Reading a nanobody interface with a histidine triad protein

Our target is a histidine triad domain protein from Erysipelothrix: MTLFEKIINREIPAKIIWEDEDVIAFLDISQATQGHTLVVPKLATESVLTATPEVVSKVNCTAQMLSLKLMETFGATGVNILTNANEVSGQTVPHYHVHVIPRYDTDELKFVPLQKDHDLDAVYKTYQEKNLTF

Our starting binder is this nanobody: EVQLVESGGGVVQPGGSLRLSCAASGFFLILFDNYWYRQAAGIERELIASIKVSEKIDYVDSVKGRFTISRDNSENTMYLQMNSLRAEDTGLYYCAAKQPTELPGVKVPEYWGQGTLVTVSS

This is the structural model for those sequences.
């Protein structure tokens, strides 16, 4: 039973701001920015990579709706909608969830990639050689 | 009021055992990443064991196979079972808790206990 399943079952308290039969949304305790919210399907699956398209659609539509409401409520002028899949990407709870992070300032949260020598044409050639055509 | 309180420290002979406890109040340990640190005199505080919200458990190499971290969620208490104690295990032992985060930022615990002293001597 995941930490989020325990929240869904009310075994552990959370600041729940939205809930329907398929999805629950509650405040992230870290509040990376004011209003930082998690959107979580009640049907547990490990991450976005293992979720069905129906679950992904319901979670994303809920995240969109909450983003608009949180922007209005807190006066945010932007939002990050983020999901991490697997530990290497920073996933901490093995239960699919989407972060809704209202934004107020460009400097409050920074995603800074390390510089790498990745040649765009070489990367594209790799996709073509693996028969990954579009 | 948020508080972490360690207990169970003491004096023990080499090869002996101790069990440390860390009781939390004002928050639930299960919602946080939980840690044991130790600090020998004149040395920086060292992370030695952790149990994450994912339930992943990690140890520093020097204590693997001798120390066991556990948590009793009904008692809101974390434990460190220390077996086969050595003189180099002497130090002040702290429990700590950190809100898990999936975002960039500083990764140090917000909540700390006061520490409990462990002395391994003949």
């Amino acid at each position: 039973m995941t930490l989020f399943e325990k929240i869904i079952n009310r075994e552990i308290p959370a600041k729940i701001i939205w809930e329907d039969e398929d999805v629950i949304a509650f405040l992230d305790i870290s509040q990376a920015t004011q209003g930082h919210t998690l959107v979580v399907p009640k049907l547990a699956t490990e991450s976005v990579l293992t979720a069905t398209p129906e679950v992904v659609s319901k979670v994303n539509c809920t995240a969109q709706m909450l983003s608009l409401k949180l922007m209005e409520t807190f006066g945010a002028t932007g939002v990050n909608i983020l999901t991490n899949a697997n530990e290497v990407s920073g996933q901490t709870v093995p239960h699919y969830h989407v972060h809704v992070i209202p934004r107020y300032d460009t400097d409050e949260l920074k995603f800074v990639p390390l510089q790498k020598d990745h040649d765009l044409d070489a990367v594209y050639k790799t996709y073509q050689e693996k028969n990954l055509t579009f | 009021e948020v508080q972490l309180v360690e207990s169970g420290g003491g004096v023990v002979q080499p090869g002996g055992s101790l069990r440390l406890s860390c009781a939390a109040s004002g928050f639930f340990l299960i919602l946080f990443d939980n840690y044991w640190y130790r600090q020998a005199a004149g040395i920086e505080r060292e992370l030695i064991a952790s149990i994450k919200v994912s339930e992943k458990i990690d140890y520093v190499d020097s204590v693997k196979g001798r120390f066991t971290i556990s948590r009793d969620n009904s008692e809101n208490t974390m434990y460190l079972q220390m077996n086969s104690l050595r003189a180099e295990d002497t130090g002040l032992y702290y429990c700590a808790a950190k809100q898990p985060t999936e975002l960039p930022g500083v990764k140090v615990p917000e909540y700390w206990g006061q520490g409990t002293l462990v002395t391994v001597s003949s």

The site has an exposed hydrophobic patch around target Leu3, Ile12 and Ile29, and a polar cluster of Asn84, Thr92, His97 and His99 beside the greasier Ile101 and Leu109. Numbering runs sequentially along each chain, without an antibody scheme. Every structure and outcome here is a computed prediction, untested by experiment. Each mutant is made from the best design so far, which I call the parent.

We begin with glutamate 55 to phenylalanine and glutamate 102 to aspartate. Glu55, in the binder's CDR2 loop, grazes target Lys6, while Glu102, in CDR3, hydrogen-bonds throughout the polar cluster. Versus the parent, this mutant is predicted to bind far better, and we keep both substitutions. Phe55 lies against target Thr2, Leu3 and Lys6. Asp102 still bonds to target Thr92, His97 and His99, and through its backbone to Asn84. Added hydrophobic burial and a neater carboxylate fit may both help, but we cannot separate them.

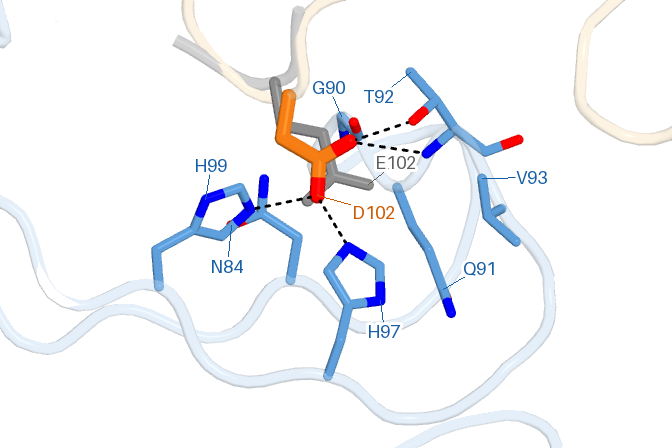
Glutamate 102 to aspartate, with the old side chain gray, the new one orange, and target residues including Asn84, Thr92, His97 and His99 blue. In every panel, a dashed line is a polar contact in that particular model; only those that persist from model to model count as bonds in the text.

Next come leucine 31 to phenylalanine, in CDR1, and phenylalanine 55 to leucine. Both old residues touch target Leu3. Predicted binding trails the parent's by a long way. No reliable bound structure emerges, so contacts cannot tell us why.

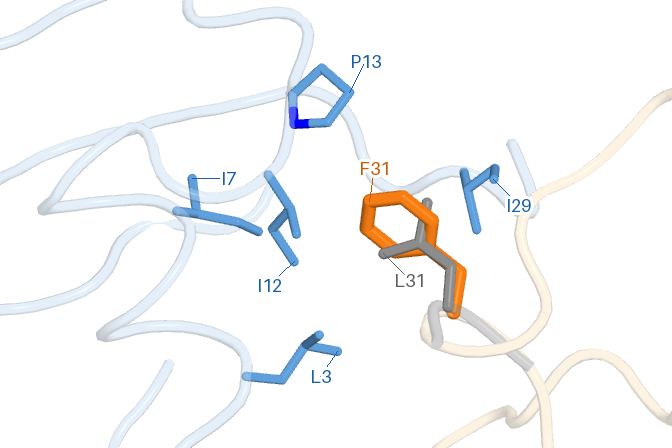
Leucine 31 to phenylalanine, near target Leu3, Ile12 and Ile29.

In CDR2, take valine 53 to tryptophan and serine 54 to tyrosine. The valine meets target Leu3, Thr92 and Val93, and the serine meets Pro94. If we apply these substitutions, expected binding goes sharply down. The binder's placement becomes uncertain; perhaps two large rings need more room than this surface offers.

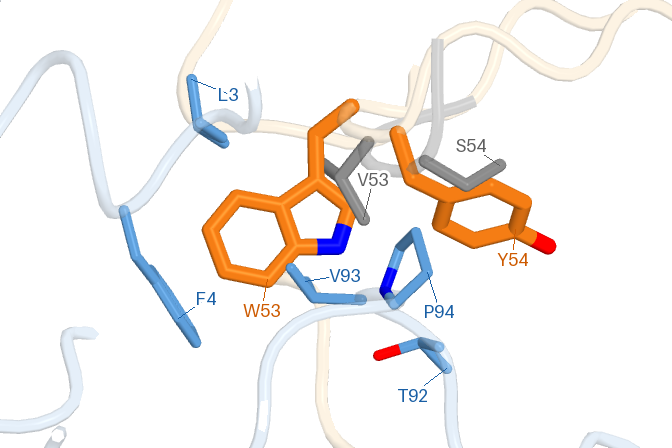
Valine 53 to tryptophan and serine 54 to tyrosine, near target Leu3, Val93 and Pro94.

Now consider isoleucine 30 to tyrosine, replacing a CDR1 residue that rests on target Leu3, Lys6 and Ile12. So changed, the modelled nanobody binds much less readily. It finds no convincing position, and I suspect the ring is too bulky.

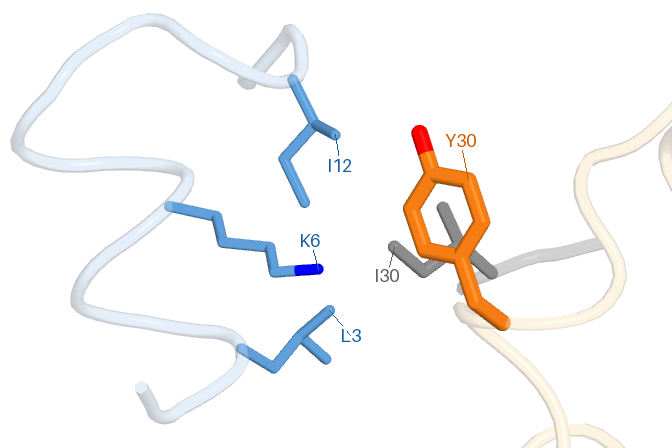
Isoleucine 30 to tyrosine, beside target Leu3, Lys6 and Ile12.

Leucine 103 to isoleucine alters a CDR3 residue touching target Ile101, Leu109 and Phe111. My read of the prediction is a gain in affinity, and this becomes the parent. Ile103 keeps target Ile101 and Leu109 and adds His36 and His99, while binder Pro104 now meets target Phe111. Branching nearer the backbone seems to suit this pocket.

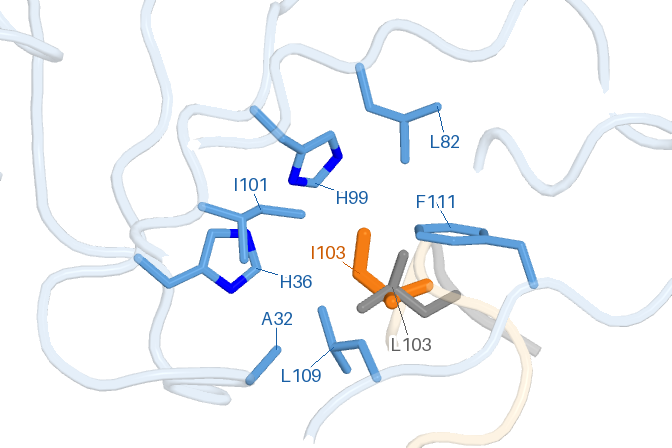
Leucine 103 to isoleucine, among target His36, His99, Ile101, Leu109 and Phe111.

Also in CDR3 are glutamine 99 to leucine and proline 100 to alanine. The glutamine contacts target Ile29 and Ser30, and the proline contacts Thr92. Of parent and mutant, the better predicted binder is the mutant, so both substitutions carry forward. Those contacts persist; binder Leu31 gains target Ile29, and binder Ile103 leaves target His36. Leucine may suit the hydrophobic Ile29, or removing proline may relax the loop.

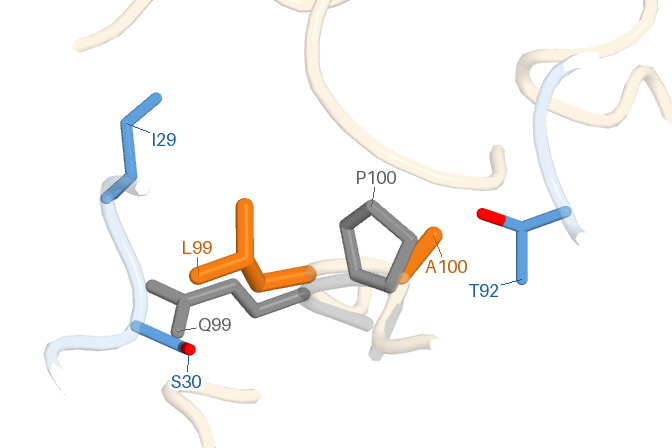
Glutamine 99 to leucine and proline 100 to alanine, with target Ile29, Ser30 and Thr92.

We turn to serine 54 to phenylalanine and, in CDR3, valine 106 to leucine. The old residues touch target Pro94 and Ala32, respectively. Against the parent, this pair is computed to bind far worse. Both contacts survive, but binder Val53 loses target Thr92 and Val93, and binder Ile103 trades target Ile101 for His36. The extra bulk may displace its neighbours.

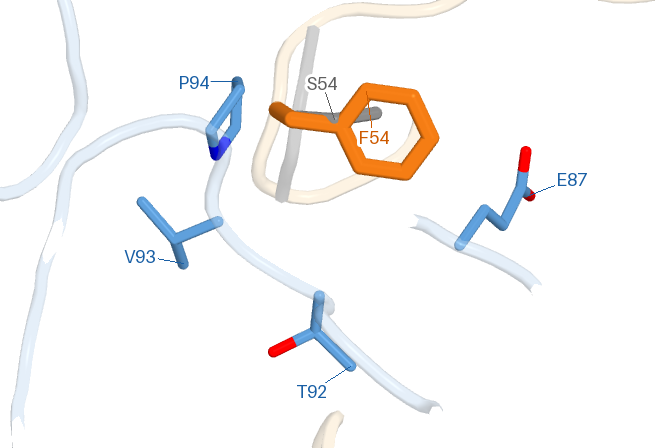
Serine 54 to phenylalanine, near target Thr92, Val93 and Pro94.

In CDR1 we have phenylalanine 28 to tryptophan and isoleucine 30 to tryptophan. The phenylalanine sits on target Pro13, the isoleucine on Leu3, Lys6 and Ile12. Modelled binding falls far short of the parent's. Trp28 holds its contact, but Trp30 retains only target Ile12, and binder Val53 and Phe55 both leave target Leu3. The larger rings may prop the binder off this patch.

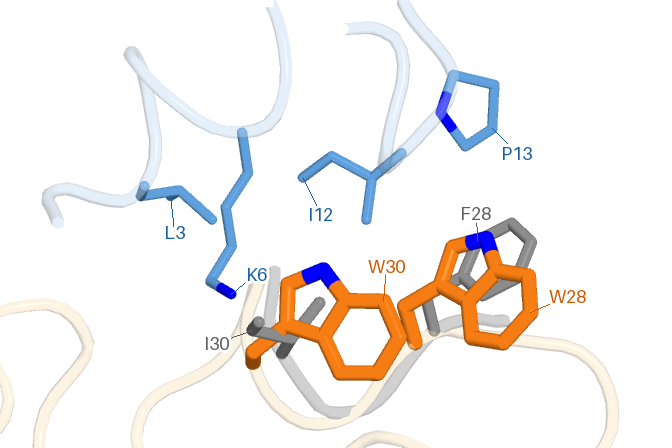
Phenylalanine 28 and isoleucine 30 each to tryptophan, with target Leu3, Lys6, Ile12 and Pro13.

What about phenylalanine 55 to leucine with valine 106 to isoleucine? The ring covers target Thr2, Leu3 and Lys6, and the valine meets Ala32. Make these substitutions, and predicted binding drops steeply. Leu55 only brushes target Met1, and Ile106 has no lasting contact. Hydrophobicity without the matching shape appears insufficient.

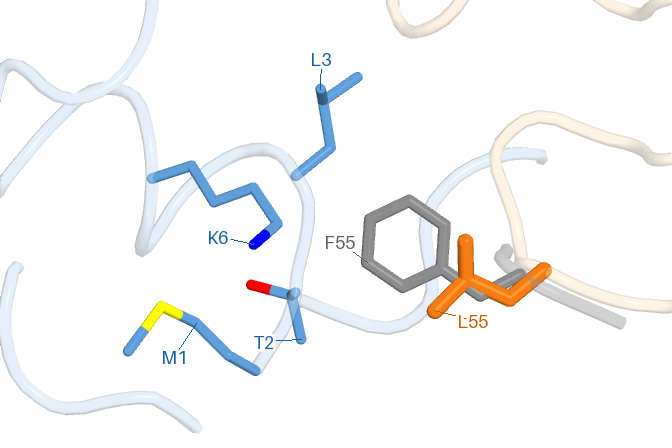
Phenylalanine 55 to leucine, beside target Met1, Thr2, Leu3 and Lys6.

Back in CDR3, we try leucine 99 to arginine and threonine 101 to isoleucine. The leucine lies on target Ile29 and Ser30; the threonine skims Ser30, Gly90 and Thr92. The nanobody is now expected to bind far less readily. Arg99 keeps only target Ile29, the new isoleucine adds nothing, and binder Leu31, Ile103 and Val106 all shed contact. A long, charged side chain may unsettle the packing here.

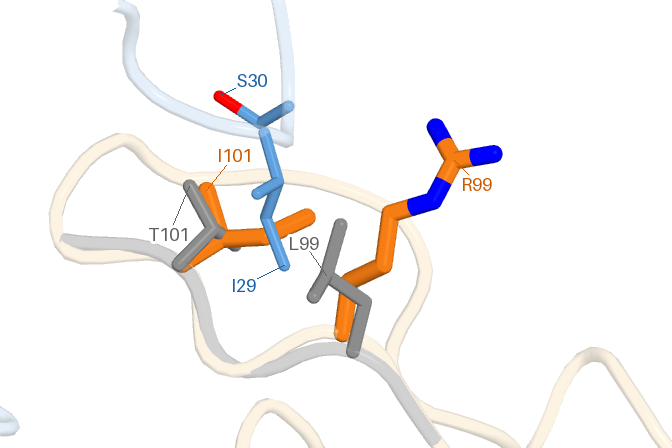
Leucine 99 to arginine and threonine 101 to isoleucine, near target Ile29 and Ser30.

Leucine 31 to aspartate changes a residue that touches target Leu3, Ile12 and Ile29. I read this prediction as a large loss in affinity. There is no trustworthy bound structure, but burying a carboxylate among hydrocarbon side chains is probably costly.

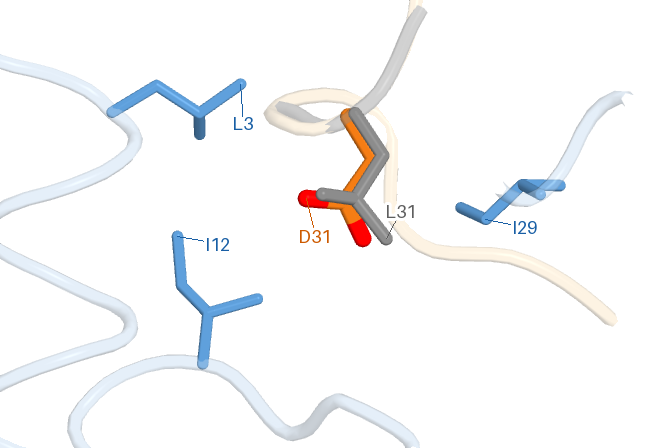
Leucine 31 to aspartate, laid onto the parent's pose, with target Leu3, Ile12 and Ile29.

Now take leucine 31 to isoleucine with phenylalanine 55 to tryptophan, where both old residues share target Leu3. Of the two designs, the parent is by far the better predicted binder. Ile31 reaches only target Leu3, and Trp55 makes no stable contact, although binder Lys56 gains a salt bridge to target Glu87. Either altered shape could be responsible.

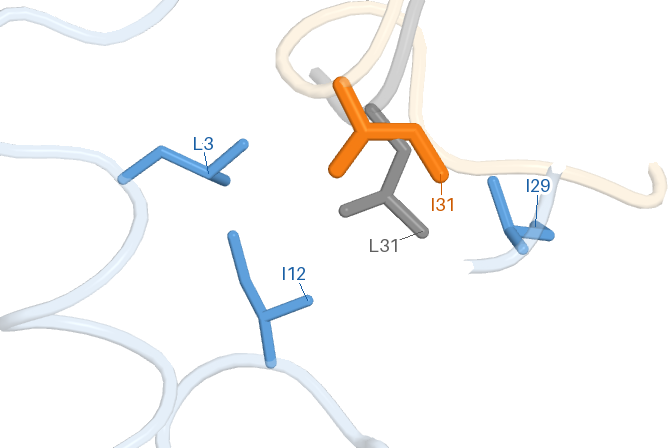
Leucine 31 to isoleucine, with target Leu3, Ile12 and Ile29.

Another mutant pairs leucine 31 to isoleucine with valine 106 to arginine. The leucine spans the target's hydrophobic patch, and the valine touches target Ala32. Compared with the parent, it is modelled to bind worse. Ile31 now keeps only target Ile29, Arg106 finds no steady partner, and binder Ile103 loses target His99 and Leu109. In both pairings, isoleucine seems unable to bridge the patch.

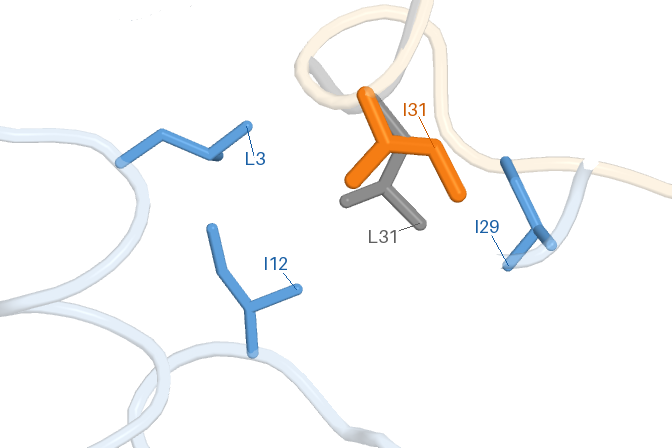
Leucine 31 to isoleucine in this mutant, beside target Leu3, Ile12 and Ile29.

Consider isoleucine 30 to methionine and isoleucine 103 to asparagine. The first isoleucine meets target Leu3, Lys6 and Ile12, the second His99, Ile101 and Leu109. Computed binding lags far behind the parent's. Without a dependable pose I can only guess, but an amide may sit poorly in that largely hydrophobic pocket.

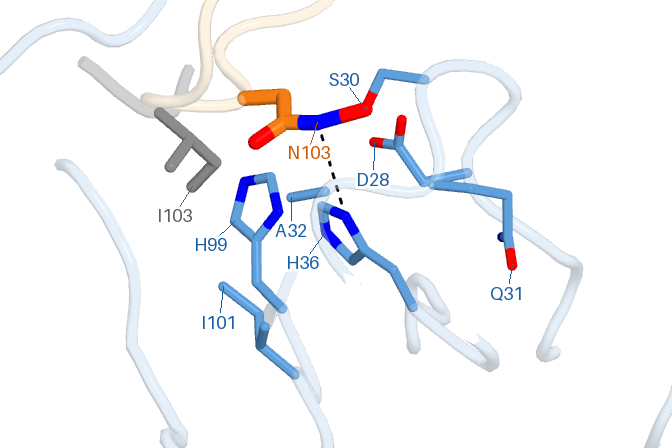
Isoleucine 103 to asparagine, near target His36, His99 and Ile101.

Then we have phenylalanine 55 to valine and alanine 100 to valine. The ring rests on target Thr2, Leu3 and Lys6, the alanine on Thr92. If both are applied, predicted binding goes far down. Val100 keeps its contact, but Val55 has no persistent partner, and binder Val53 leaves target Leu3 and Val93. Valine probably cannot cover the ring's footprint.

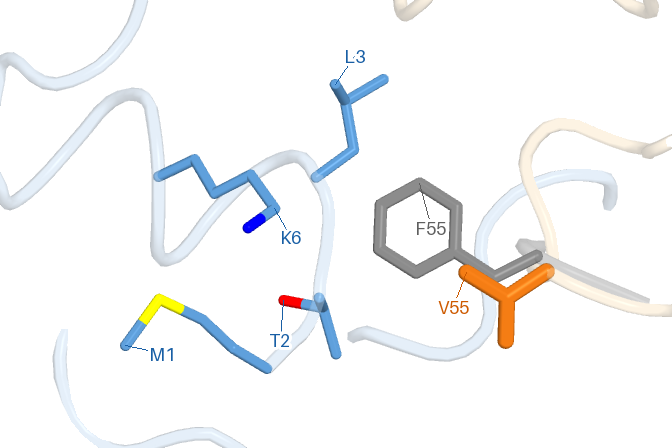
Phenylalanine 55 to valine, near target Thr2, Leu3 and Lys6.

In CDR3, take aspartate 102 to glutamine and valine 108 to tyrosine. The aspartate bonds into the target's polar cluster, while the valine grazes target Ser30. With these substitutions, the nanobody is predicted to bind less readily. Tyr108 settles against target Ser30, but the only hydrogen bond left to Gln102 runs from its backbone to target Asn84. Losing the carboxylate's network likely outweighs the added packing.

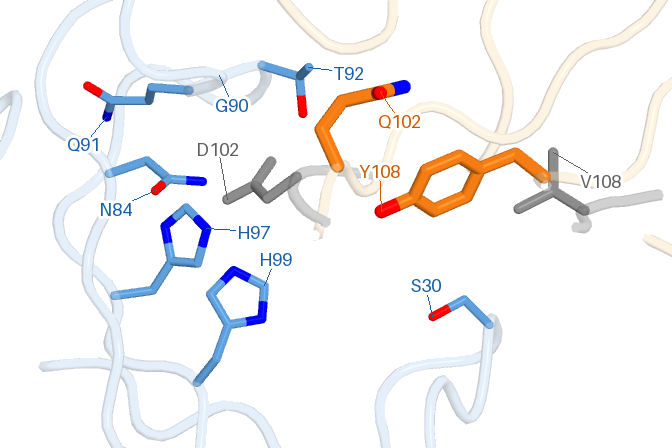
Aspartate 102 to glutamine and valine 108 to tyrosine, with target Ser30, Asn84, Thr92, His97 and His99.

The best design overall carries Phe55, Leu99, Ala100, Asp102 and Ile103. Its interface is modelled with confidence, and it is predicted to bind far better than the start. Here is its sequence: EVQLVESGGGVVQPGGSLRLSCAASGFFLILFDNYWYRQAAGIERELIASIKVSFKIDYVDSVKGRFTISRDNSENTMYLQMNSLRAEDTGLYYCAAKLATDIPGVKVPEYWGQGTLVTVSS

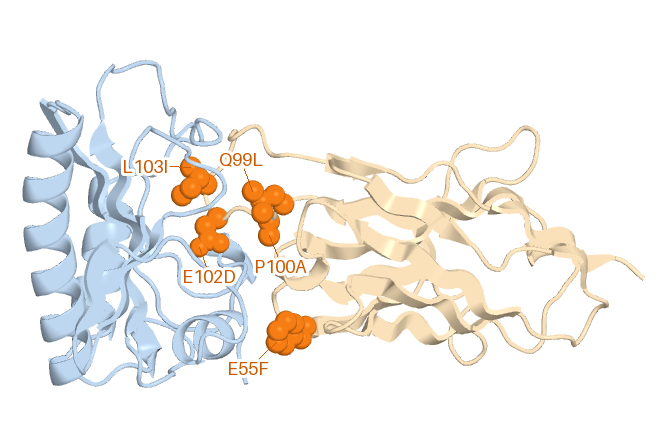
The final complex, with the target pale blue, the binder pale orange, and side chains that differ from the start as orange spheres.

So what does this target want? At its polar cluster, the predictions favor a short carboxylate, binder Asp102, with the branched, hydrophobic Ile103 in the adjoining pocket. Over its hydrophobic patch, they favor aliphatic side chains at binder Ile30, Leu31, Val53 and Leu99, flanked by the rings of Phe28 and Phe55. Compact residues suit binder positions 54, 100 and 106.

The predictions argue against large aromatics at binder positions 30, 53 and 54, charge or polarity at the hydrophobic contacts, and even similar replacements for Leu31 and Phe55. Most of this evidence comes from paired substitutions, so the firmest preferences are those tested alone: isoleucine over tyrosine at 30, leucine over aspartate at 31, and isoleucine over leucine at 103.